Q: The site on the target, CpcD, mixes arginines and acidic residues with exposed hydrophobic side chains. How can an antibody Fv cover such a surface without burying charges unpaired?

Target: MISSFQATDAKSEVIHPLEHPAPEIQPHQETVRITVTSSPEGVKAVIHDLHSRRFAEANDWCPPVPTGKVGEVMTVLMKRVWID

Starting Fv: VH: EVKLHQSGAELVNPGASVKISCKAPGYLSLSPYFEWVKQRPGHGLEWIGEIRTDKGTTNYNEKFKDKATFTADTSSNTAYMQLSSLTSDDSAVYYCAKGAFEYWGQGTTVTVSS VL: DIELTQSPSSMYASLGERVTITCKASQDVDNELNWFQQKPGKSPKTLIYHADTLDDGVPSRFSGSGSGQDYSLIISSLEFEDMGIYYCLQLDDYPFTFGGGTKLELK

Modelled complex:
Amino acid sequence: MISSFQATDAKSEVIHPLEHPAPEIQPHQETVRITVTSSPEGVKAVIHDLHSRRFAEANDWCPPVPTGKVGEVMTVLMKRVWID
Amino acid sequence: EVKLHQSGAELVNPGASVKISCKAPGYLSLSPYFEWVKQRPGHGLEWIGEIRTDKGTTNYNEKFKDKATFTADTSSNTAYMQLSSLTSDDSAVYYCAKGAFEYWGQGTTVTVSS
Amino acid sequence: DIELTQSPSSMYASLGERVTITCKASQDVDNELNWFQQKPGKSPKTLIYHADTLDDGVPSRFSGSGSGQDYSLIISSLEFEDMGIYYCLQLDDYPFTFGGGTKLELK
Repeated sequence: MISSFQATDAKSEVIHPLEHPAPEIQPHQETVRITVTSSPEGVKAVIHDLHSRRFAEANDWCPPVPTGKVGEVMTVLMKRVWID
Repeated sequence: EVKLHQSGAELVNPGASVKISCKAPGYLSLSPYFEWVKQRPGHGLEWIGEIRTDKGTTNYNEKFKDKATFTADTSSNTAYMQLSSLTSDDSAVYYCAKGAFEYWGQGTTVTVSS
Repeated sequence: DIELTQSPSSMYASLGERVTITCKASQDVDNELNWFQQKPGKSPKTLIYHADTLDDGVPSRFSGSGSGQDYSLIISSLEFEDMGIYYCLQLDDYPFTFGGGTKLELK
């Protein structure tokens, strides 16, 4: 029995063709969200290290916000990446 | 293996301009900076400047600010450097680099005829 | 501009020898210092970044050390394929600057 249902004679499943065309292999961009969750000192250390590695500037990150856990903050960086 | 692909060698007359391209693979797009470096025989390596392609901002070495102009095409992950008013002192191999200079292009030789 | 002074400018060394190349910066560069190897006709190849971190695929006989203004590249036991020119680069402050290079040749 196919995992379905209902008010039909469907003891057998109808075989459907692929619902969308095969993806074209084309370059595209995606948005990547990067989060850092740590103590304020840990977040600062990661931001500094990534700056020194030419990954991101300090201003690219949102201001750190509390997570609700004592002594813990988080920050977010959004990047556009090219997928080819 | 070469990770960045640069445009081919140029032989040009004094006073002309050239435009060098540098294409990066998509997996290097997380680092937004393209660096440009000049190497003359016997003169080592000189940093020309950089372009941050996600924002289009540039930093030039003051020595090259009237010589080099950076542009980029983010849709193809390609950076460009135009060199203007060429003289024999501009004959060199020009490299692009990415990822805090971890990845380099193969170099583009520019020869300015004397 | 931050000046990087490499020493020696050239040297001869034997296979298996310990080789030390130095790079002195005109000011503190906060370990933002990379080392490169360049062979004739080739692009520079990264060996060390952030003063002491070995890049992927670089043999463990290479190491970096130093802090502040004084940095060193060390080859613990020289191999034939280590011949070439070695450069340091600081990326602490604009403009980024390279050392003058050290040419390493077999004795």

A: It needs partners for the charges and a close nonpolar fit around them. Every structure here, and every verdict on whether binding rises, falls or holds, is computed rather than measured. H: and L: mark the binder's heavy and light chains, each numbered sequentially, and unprefixed residues are the target's. Each step applies its swaps to the parent, the best design so far.

Q: The first swap is H:leucine 30 to methionine, in CDR-H1. The leucine packs against Lys79 and Val81, and its backbone hydrogen-bonds to Lys79. Is the variant a better binder?

A: No, it is predicted to be on par, so the parent stays. Methionine keeps the backbone bond and lies against Phe55 and Val81, apparently an even trade between hydrophobic side chains.

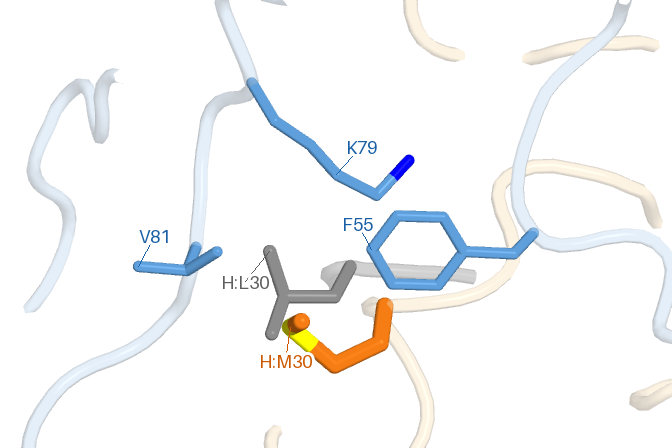
H:leucine 30 to methionine beside Phe55, Lys79 and Val81, with the old side chain gray, the new one orange and target residues blue. These views use one predicted model apiece and draw its polar contacts as dashes; the text counts only contacts that most of the models share.

Q: Take H:leucine 30 to asparagine with H:proline 32 to serine. The proline only grazes Arg54, Phe55 and Lys79. Would the pair hurt the binder's grip?

A: Yes, it should weaken binding. The variant has no reliable placement on the target. A polar amide may suit the hydrophobic patch poorly, or losing proline may slacken the loop; the two effects cannot be separated.

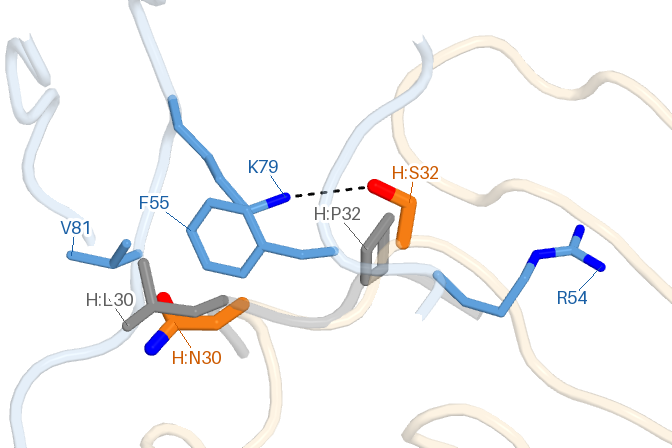
H:leucine 30 to asparagine and H:proline 32 to serine, with Arg54, Phe55, Lys79 and Val81.

Q: Next come H:glycine 26 to isoleucine, H:tyrosine 33 to isoleucine and H:glutamate 50 to glutamine. The glycine's backbone bonds to Asp84, the tyrosine rests on Arg54 and bonds to Glu57, and the glutamate forms a salt bridge with Arg54. What happens to the interaction?

A: It is predicted to loosen, and the binding geometry becomes uncertain. Taking both a ring and a negative charge from Arg54 is a plausible cause, though the glycine swap may contribute.

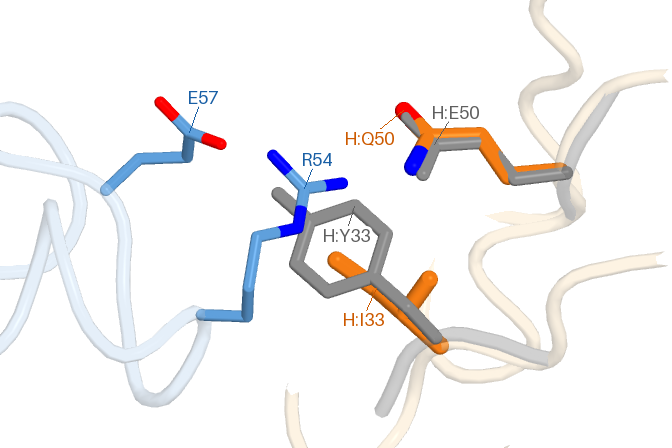
H:tyrosine 33 to isoleucine and H:glutamate 50 to glutamine, overlaid on the parent's pose near Arg54 and Glu57.

Q: Consider H:serine 31 to arginine, H:lysine 55 to alanine and L:phenylalanine 96 to proline. The serine bonds to Arg54's backbone, the lysine pairs with Asp60, and the phenylalanine leans on Arg54. Is binding expected to be kept, gained or lost?

A: It is likely to lose binding, and again no trustworthy pose emerges. Placing a positive charge near Arg54 or removing a partner of Asp60 could be responsible, but no swap is isolated.

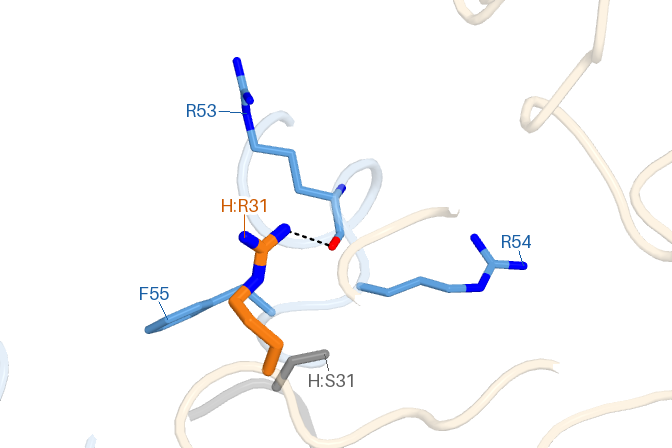
H:serine 31 to arginine, near Arg53, Arg54 and Phe55.

Q: In CDR-L3, L:leucine 91 to proline joins L:phenylalanine 96 to proline. Both old side chains press against Arg54. Does this make a better binder?

A: No, the two designs are modelled as level, and the parent stands. L:Pro96 hardly reaches Arg54 and H:Ala100 loses its packing there, but L:Pro91 makes a backbone hydrogen bond to it and L:Tyr94 closes in, perhaps compensating. This suggests the previous loss involves more than L:Pro96.

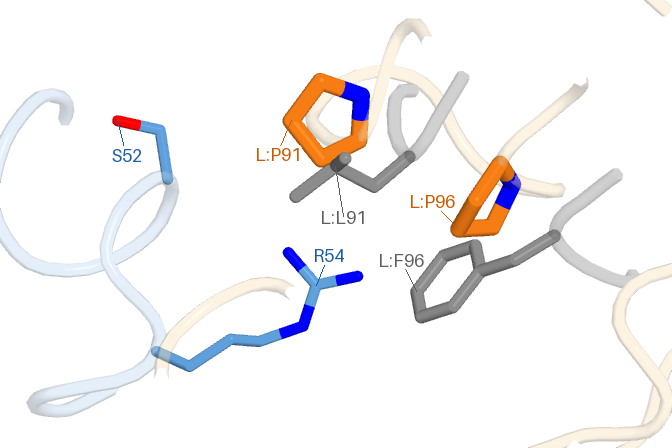
L:leucine 91 to proline and L:phenylalanine 96 to proline, with Ser52 and Arg54.

Q: H:Arg52, in CDR-H2, forms a salt bridge with Asp60. Would H:arginine 52 to valine hurt the grip?

A: No, predicted binding holds steady, so the swap is left behind. Valine makes no lasting contact, H:Asp54 sits close to the like-charged Asp60, and H:Tyr33 loses its bond to Glu57. A new salt bridge between H:Lys55 and Glu57 may offset those costs.

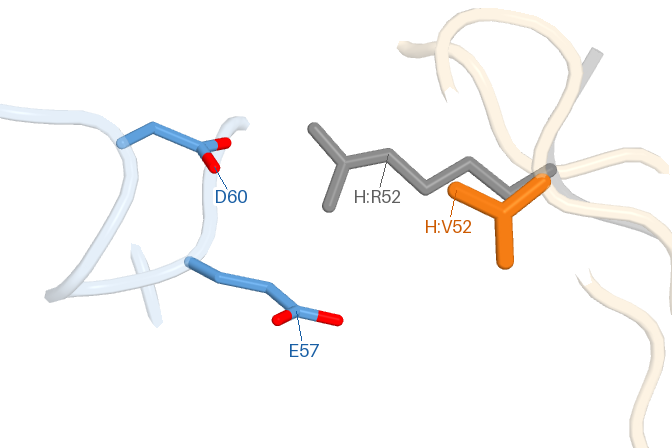
H:arginine 52 to valine, near Glu57 and Asp60.

Q: Back at the residue lying on Lys79 and Val81, what does H:leucine 30 to valine do to the interaction?

A: Nothing notable in the prediction, and leucine stays. Like methionine, valine touches Phe55 and Val81 and keeps the backbone bond to Lys79. The patch seems to accept hydrophobic side chains of several sizes.

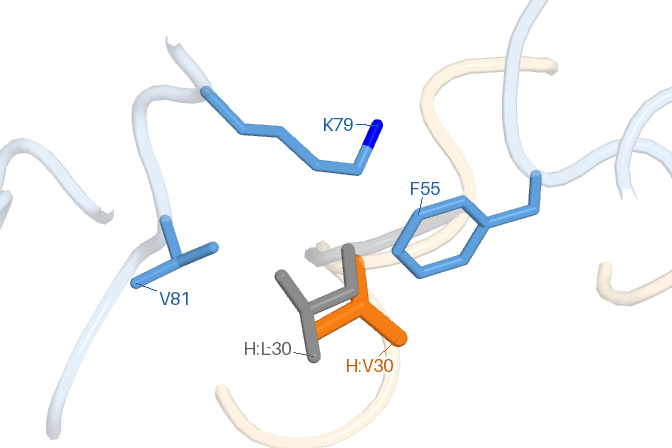
H:leucine 30 to valine, with Phe55, Lys79 and Val81.

Q: The framework residue L:Tyr49 just brushes Arg53. Does L:tyrosine 49 to tryptophan keep, gain or lose binding?

A: It is likely to keep it, leaving the parent unchanged. The larger ring packs against Arg53, H:Pro32 meets Phe55, and H:Thr74 makes a backbone bond to Gln29. However, H:Ser31 loses its bond to Arg54's backbone, which may cancel the additions.

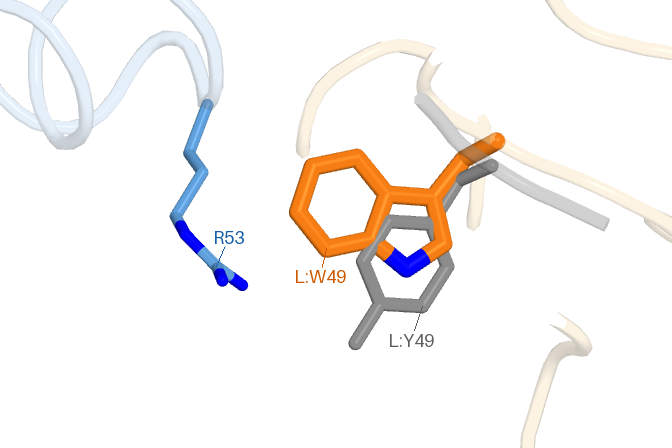
L:tyrosine 49 to tryptophan, beside Arg53.

Q: H:tyrosine 33 to phenylalanine alters the ring that rests on Arg54 and hydrogen-bonds to Glu57. Is this version a better binder?

A: Yes, it is predicted to be better, and it becomes the parent. The ring now packs against both Arg54 and Glu57, and H:Ser31 also packs on Arg54. Meanwhile H:Gly26 and H:Ser29 lose their bonds to Asp84 and Trp82, and H:Leu30 stops packing on Lys79. Dropping the hydroxyl may let the loop settle around Arg54, at the expense of peripheral contacts.

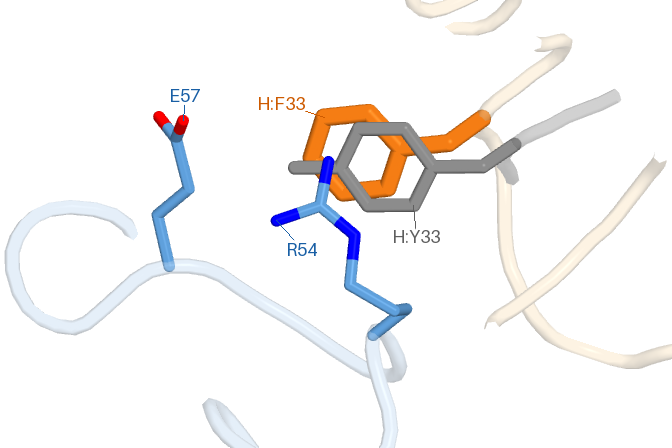
H:tyrosine 33 to phenylalanine, with Arg54 and Glu57.

Q: Now take H:leucine 30 to methionine, H:glutamate 35 to aspartate and L:glutamate 32 to glutamine. The leucine touches Phe55 and Val81, H:Glu35 pairs with Arg54, and L:Glu32 packs against and bonds to Ser52. Would these hurt the grip?

A: No, they are expected to improve it, and all three carry forward. Methionine adds packing on Lys79, and aspartate keeps the salt bridge with a shorter reach. Glutamine still touches Ser52 without the hydrogen bond, and L:Tyr94 loses its bond to Arg54. Methionine alone was neutral in the earlier parent, so the acid swaps may matter, but none can be credited individually.

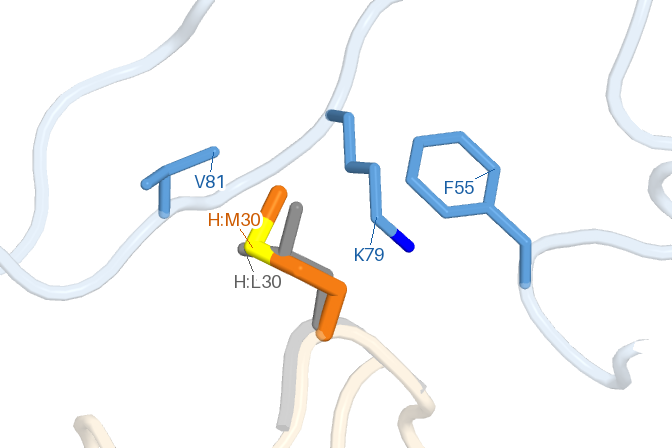
H:leucine 30 to methionine, against Phe55, Lys79 and Val81.

Q: L:Thr53, in CDR-L2, has no consistent contact with the target. What does L:threonine 53 to glutamate do?

A: The computed interaction simply holds, and threonine remains. Glutamate forms a salt bridge with Arg53, but L:His50 loses its packing there and its bond to Ser52's backbone. The new pair seems merely to replace existing contacts.

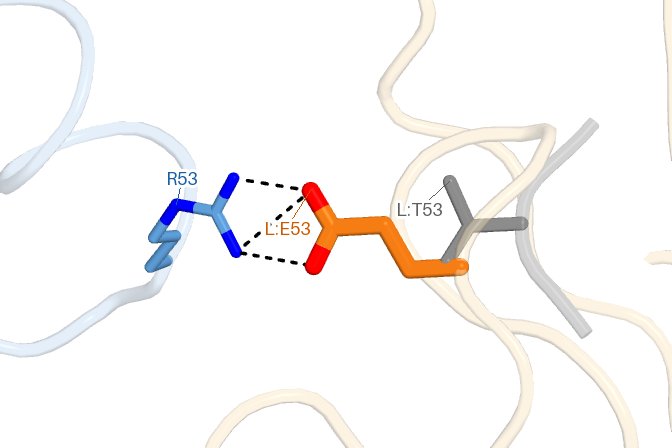
L:threonine 53 to glutamate, beside Arg53.

Q: H:tyrosine 27 to tryptophan comes with H:alanine 100 to glycine. The tyrosine lies against Asp84, and the alanine, in CDR-H3, skims Arg53 and Arg54. Is binding kept, gained or lost?

A: It is likely to be lost in part, so neither swap stays. Tryptophan packs on Trp82 instead of Asp84, and glycine only grazes Arg54. Glycine may leave a gap or loosen CDR-H3, though the bulkier ring could also be at fault.

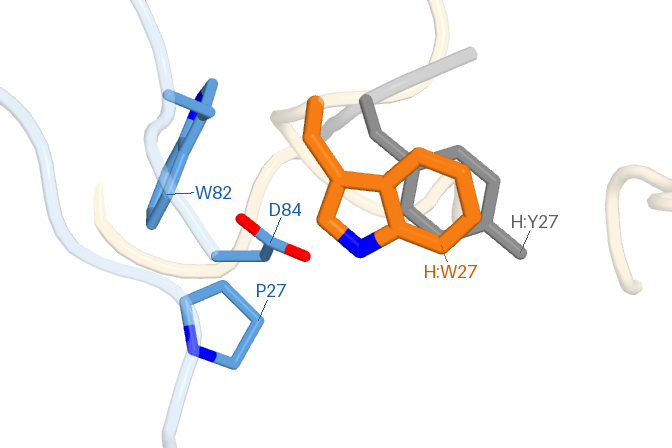
H:tyrosine 27 to tryptophan, with Pro27, Trp82 and Asp84.

Q: H:Gly99 hydrogen-bonds to Arg54 through its backbone. Does H:glycine 99 to tyrosine give a better binder?

A: No, it is predicted to be poorer. Tyrosine scarcely touches Arg53, and the backbone bond disappears. So do the H:Asp35 salt bridge, H:Ser31's packing on Arg54 and H:Asn77's on Trp82. H:Ala100 gains packing on Arg53 and L:Tyr94 rebonds to Arg54, but the large ring probably disrupts the arginine's pocket.

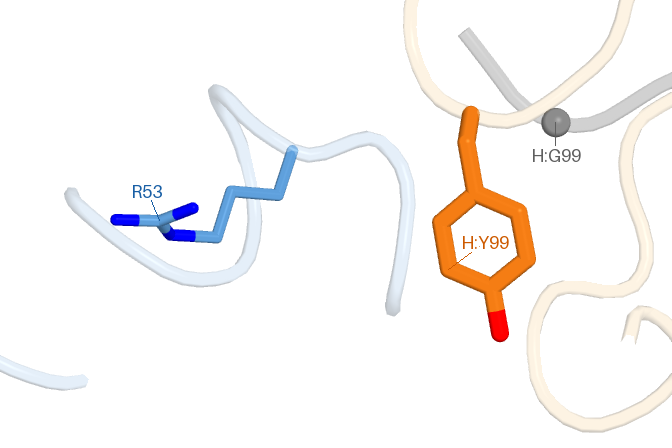
H:glycine 99 to tyrosine, near Arg53.

Q: L:Gln32, in CDR-L1, rests against Ser52. Would L:glutamine 32 to asparagine hurt the grip?

A: No, binding should hold steady, and glutamine is retained. The shorter amide hydrogen-bonds to Ser52, while L:His50 loses its bond to that residue's backbone and its packing on Arg53. It looks like another even exchange.

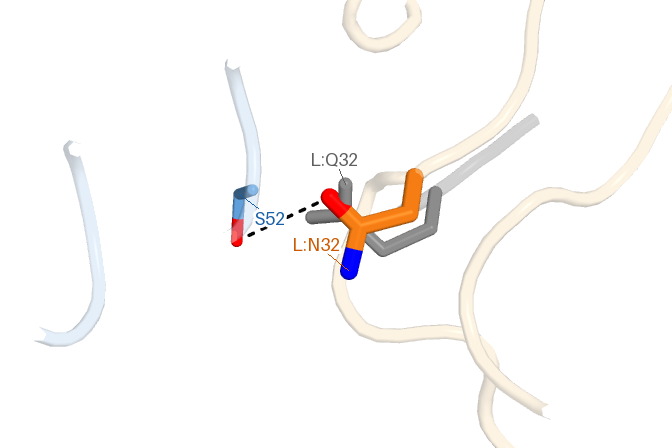
L:glutamine 32 to asparagine, beside Ser52.

Q: H:phenylalanine 33 to tyrosine and H:aspartate 35 to glutamate restore two starting residues. The ring currently packs on Arg54 and Glu57, and the aspartate pairs with Arg54. What happens to the interaction?

A: It is predicted to loosen greatly. Yet the packing and salt bridge survive, tyrosine bonds to Glu57, and L:Tyr94 bonds to Arg54; only L:His50's bond to Ser52 goes. These contacts do not explain so large a drop. The result agrees with the earlier preference for phenylalanine, but the acid's share is unknown.

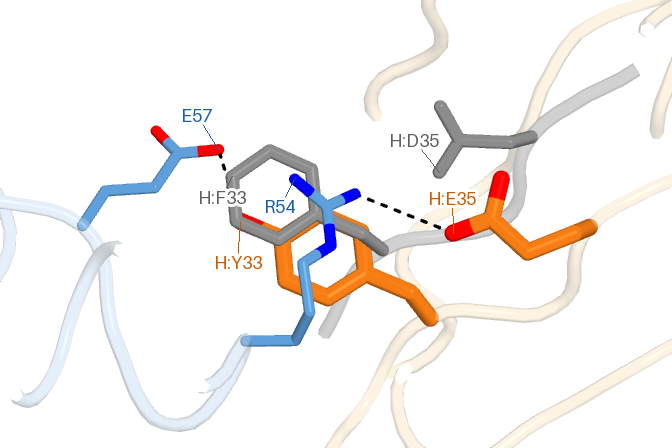
H:phenylalanine 33 to tyrosine and H:aspartate 35 to glutamate, with Arg54 and Glu57.

Q: Consider H:glycine 26 to lysine, H:proline 32 to isoleucine and H:arginine 52 to asparagine. The glycine grazes Trp82, the proline brushes Arg54, Phe55 and Lys79, and the arginine pairs with Glu57 and Asp60. Is binding kept, gained or lost?

A: It is likely to lose a great deal. The pose shifts: lysine skims Asp84, isoleucine packs on Phe55 and Ala56 with a backbone bond to Arg54, and asparagine bonds to Glu57. H:Asp54 pairs with Lys79 and H:Lys55 with Glu57, but H:Ser31 lets go of Arg54 and H:Asn77 of Trp82. Since losing H:Arg52 was tolerated in an earlier parent, a reshaped CDR-H1 is a reasonable but unproven explanation.

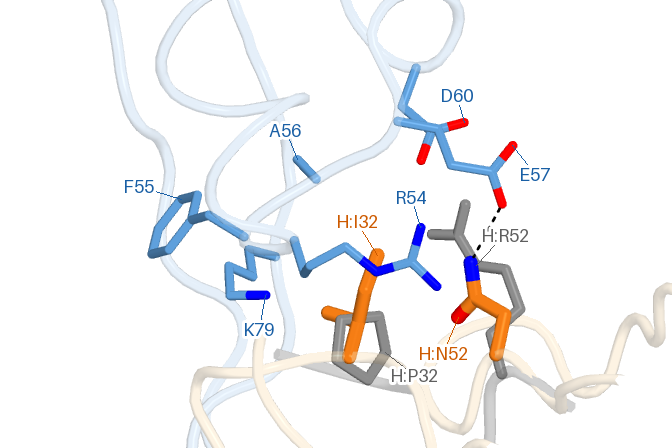
H:proline 32 to isoleucine and H:arginine 52 to asparagine, with Arg54, Phe55, Ala56, Glu57, Asp60 and Lys79.

Q: Take H:alanine 100 to isoleucine with L:leucine 91 to methionine. The alanine only skims Arg53 and Arg54, and the leucine has no stable contact in this parent. Is the variant a better binder?

A: Yes, it is predicted to be better, and both swaps are kept. Isoleucine packs against both arginines, methionine reaches Arg54, and L:Tyr94 regains its bond there. Together they probably fill space along the arginines' nonpolar stems, though their separate contributions are unknown.

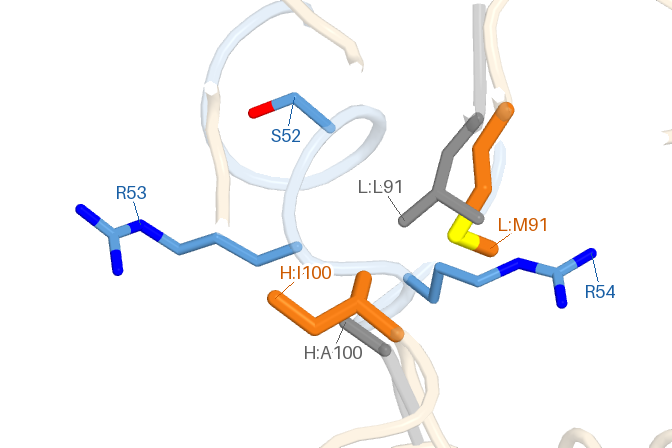
H:alanine 100 to isoleucine and L:leucine 91 to methionine, with Ser52, Arg53 and Arg54.

Q: Which design is best overall?

A: This latest one, carrying H:Met30, H:Phe33, H:Asp35, H:Ile100, L:Gln32 and L:Met91. It is predicted to bind far better than the start, with moderate confidence in the modelled interface.

Final Fv: VH: EVKLHQSGAELVNPGASVKISCKAPGYLSMSPFFDWVKQRPGHGLEWIGEIRTDKGTTNYNEKFKDKATFTADTSSNTAYMQLSSLTSDDSAVYYCAKGIFEYWGQGTTVTVSS VL: DIELTQSPSSMYASLGERVTITCKASQDVDNQLNWFQQKPGKSPKTLIYHADTLDDGVPSRFSGSGSGQDYSLIISSLEFEDMGIYYCLQMDDYPFTFGGGTKLELK

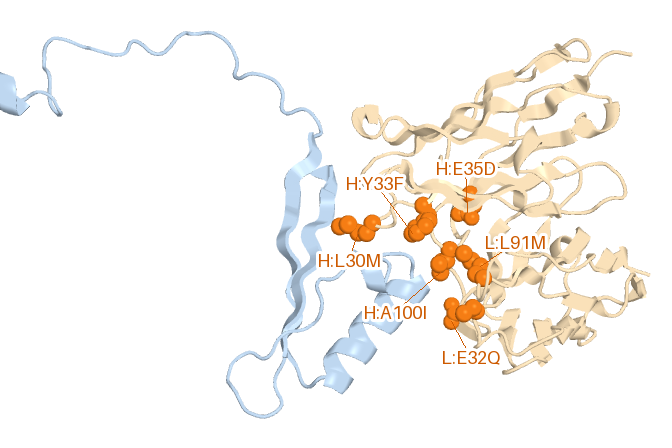
The final complex, with the target pale blue, the binder pale orange and side chains that differ from the start as orange spheres.

Q: What does this target want from a binder?

A: Above all, the predictions favor enclosing Arg54. H:Asp35 and H:Glu50 answer its charge, H:Ser31 and L:Tyr94 supply hydrogen bonds, and H:Phe33, H:Ile100, L:Met91 and L:Phe96 provide nonpolar walls. Phenylalanine is preferred to tyrosine at H:33, and glycine to tyrosine at H:99.

Around that center, they favor a hydrophobic residue at H:30 against Phe55 and Val81. H:Arg52 and H:Lys55 meet the acidic patch of Glu57 and Asp60, although the arginine appears replaceable. L:His50 covers Ser52 and Arg53, and H:Asn77 rests on Trp82.

Combinations that replace H:Pro32 or H:Gly26, neutralize H:Glu50 or put arginine at H:31 all fare worse in the predictions, so those swaps warrant caution, though none is isolated. An extra salt bridge or hydrogen bond at the rim brings no computed gain when it displaces another contact.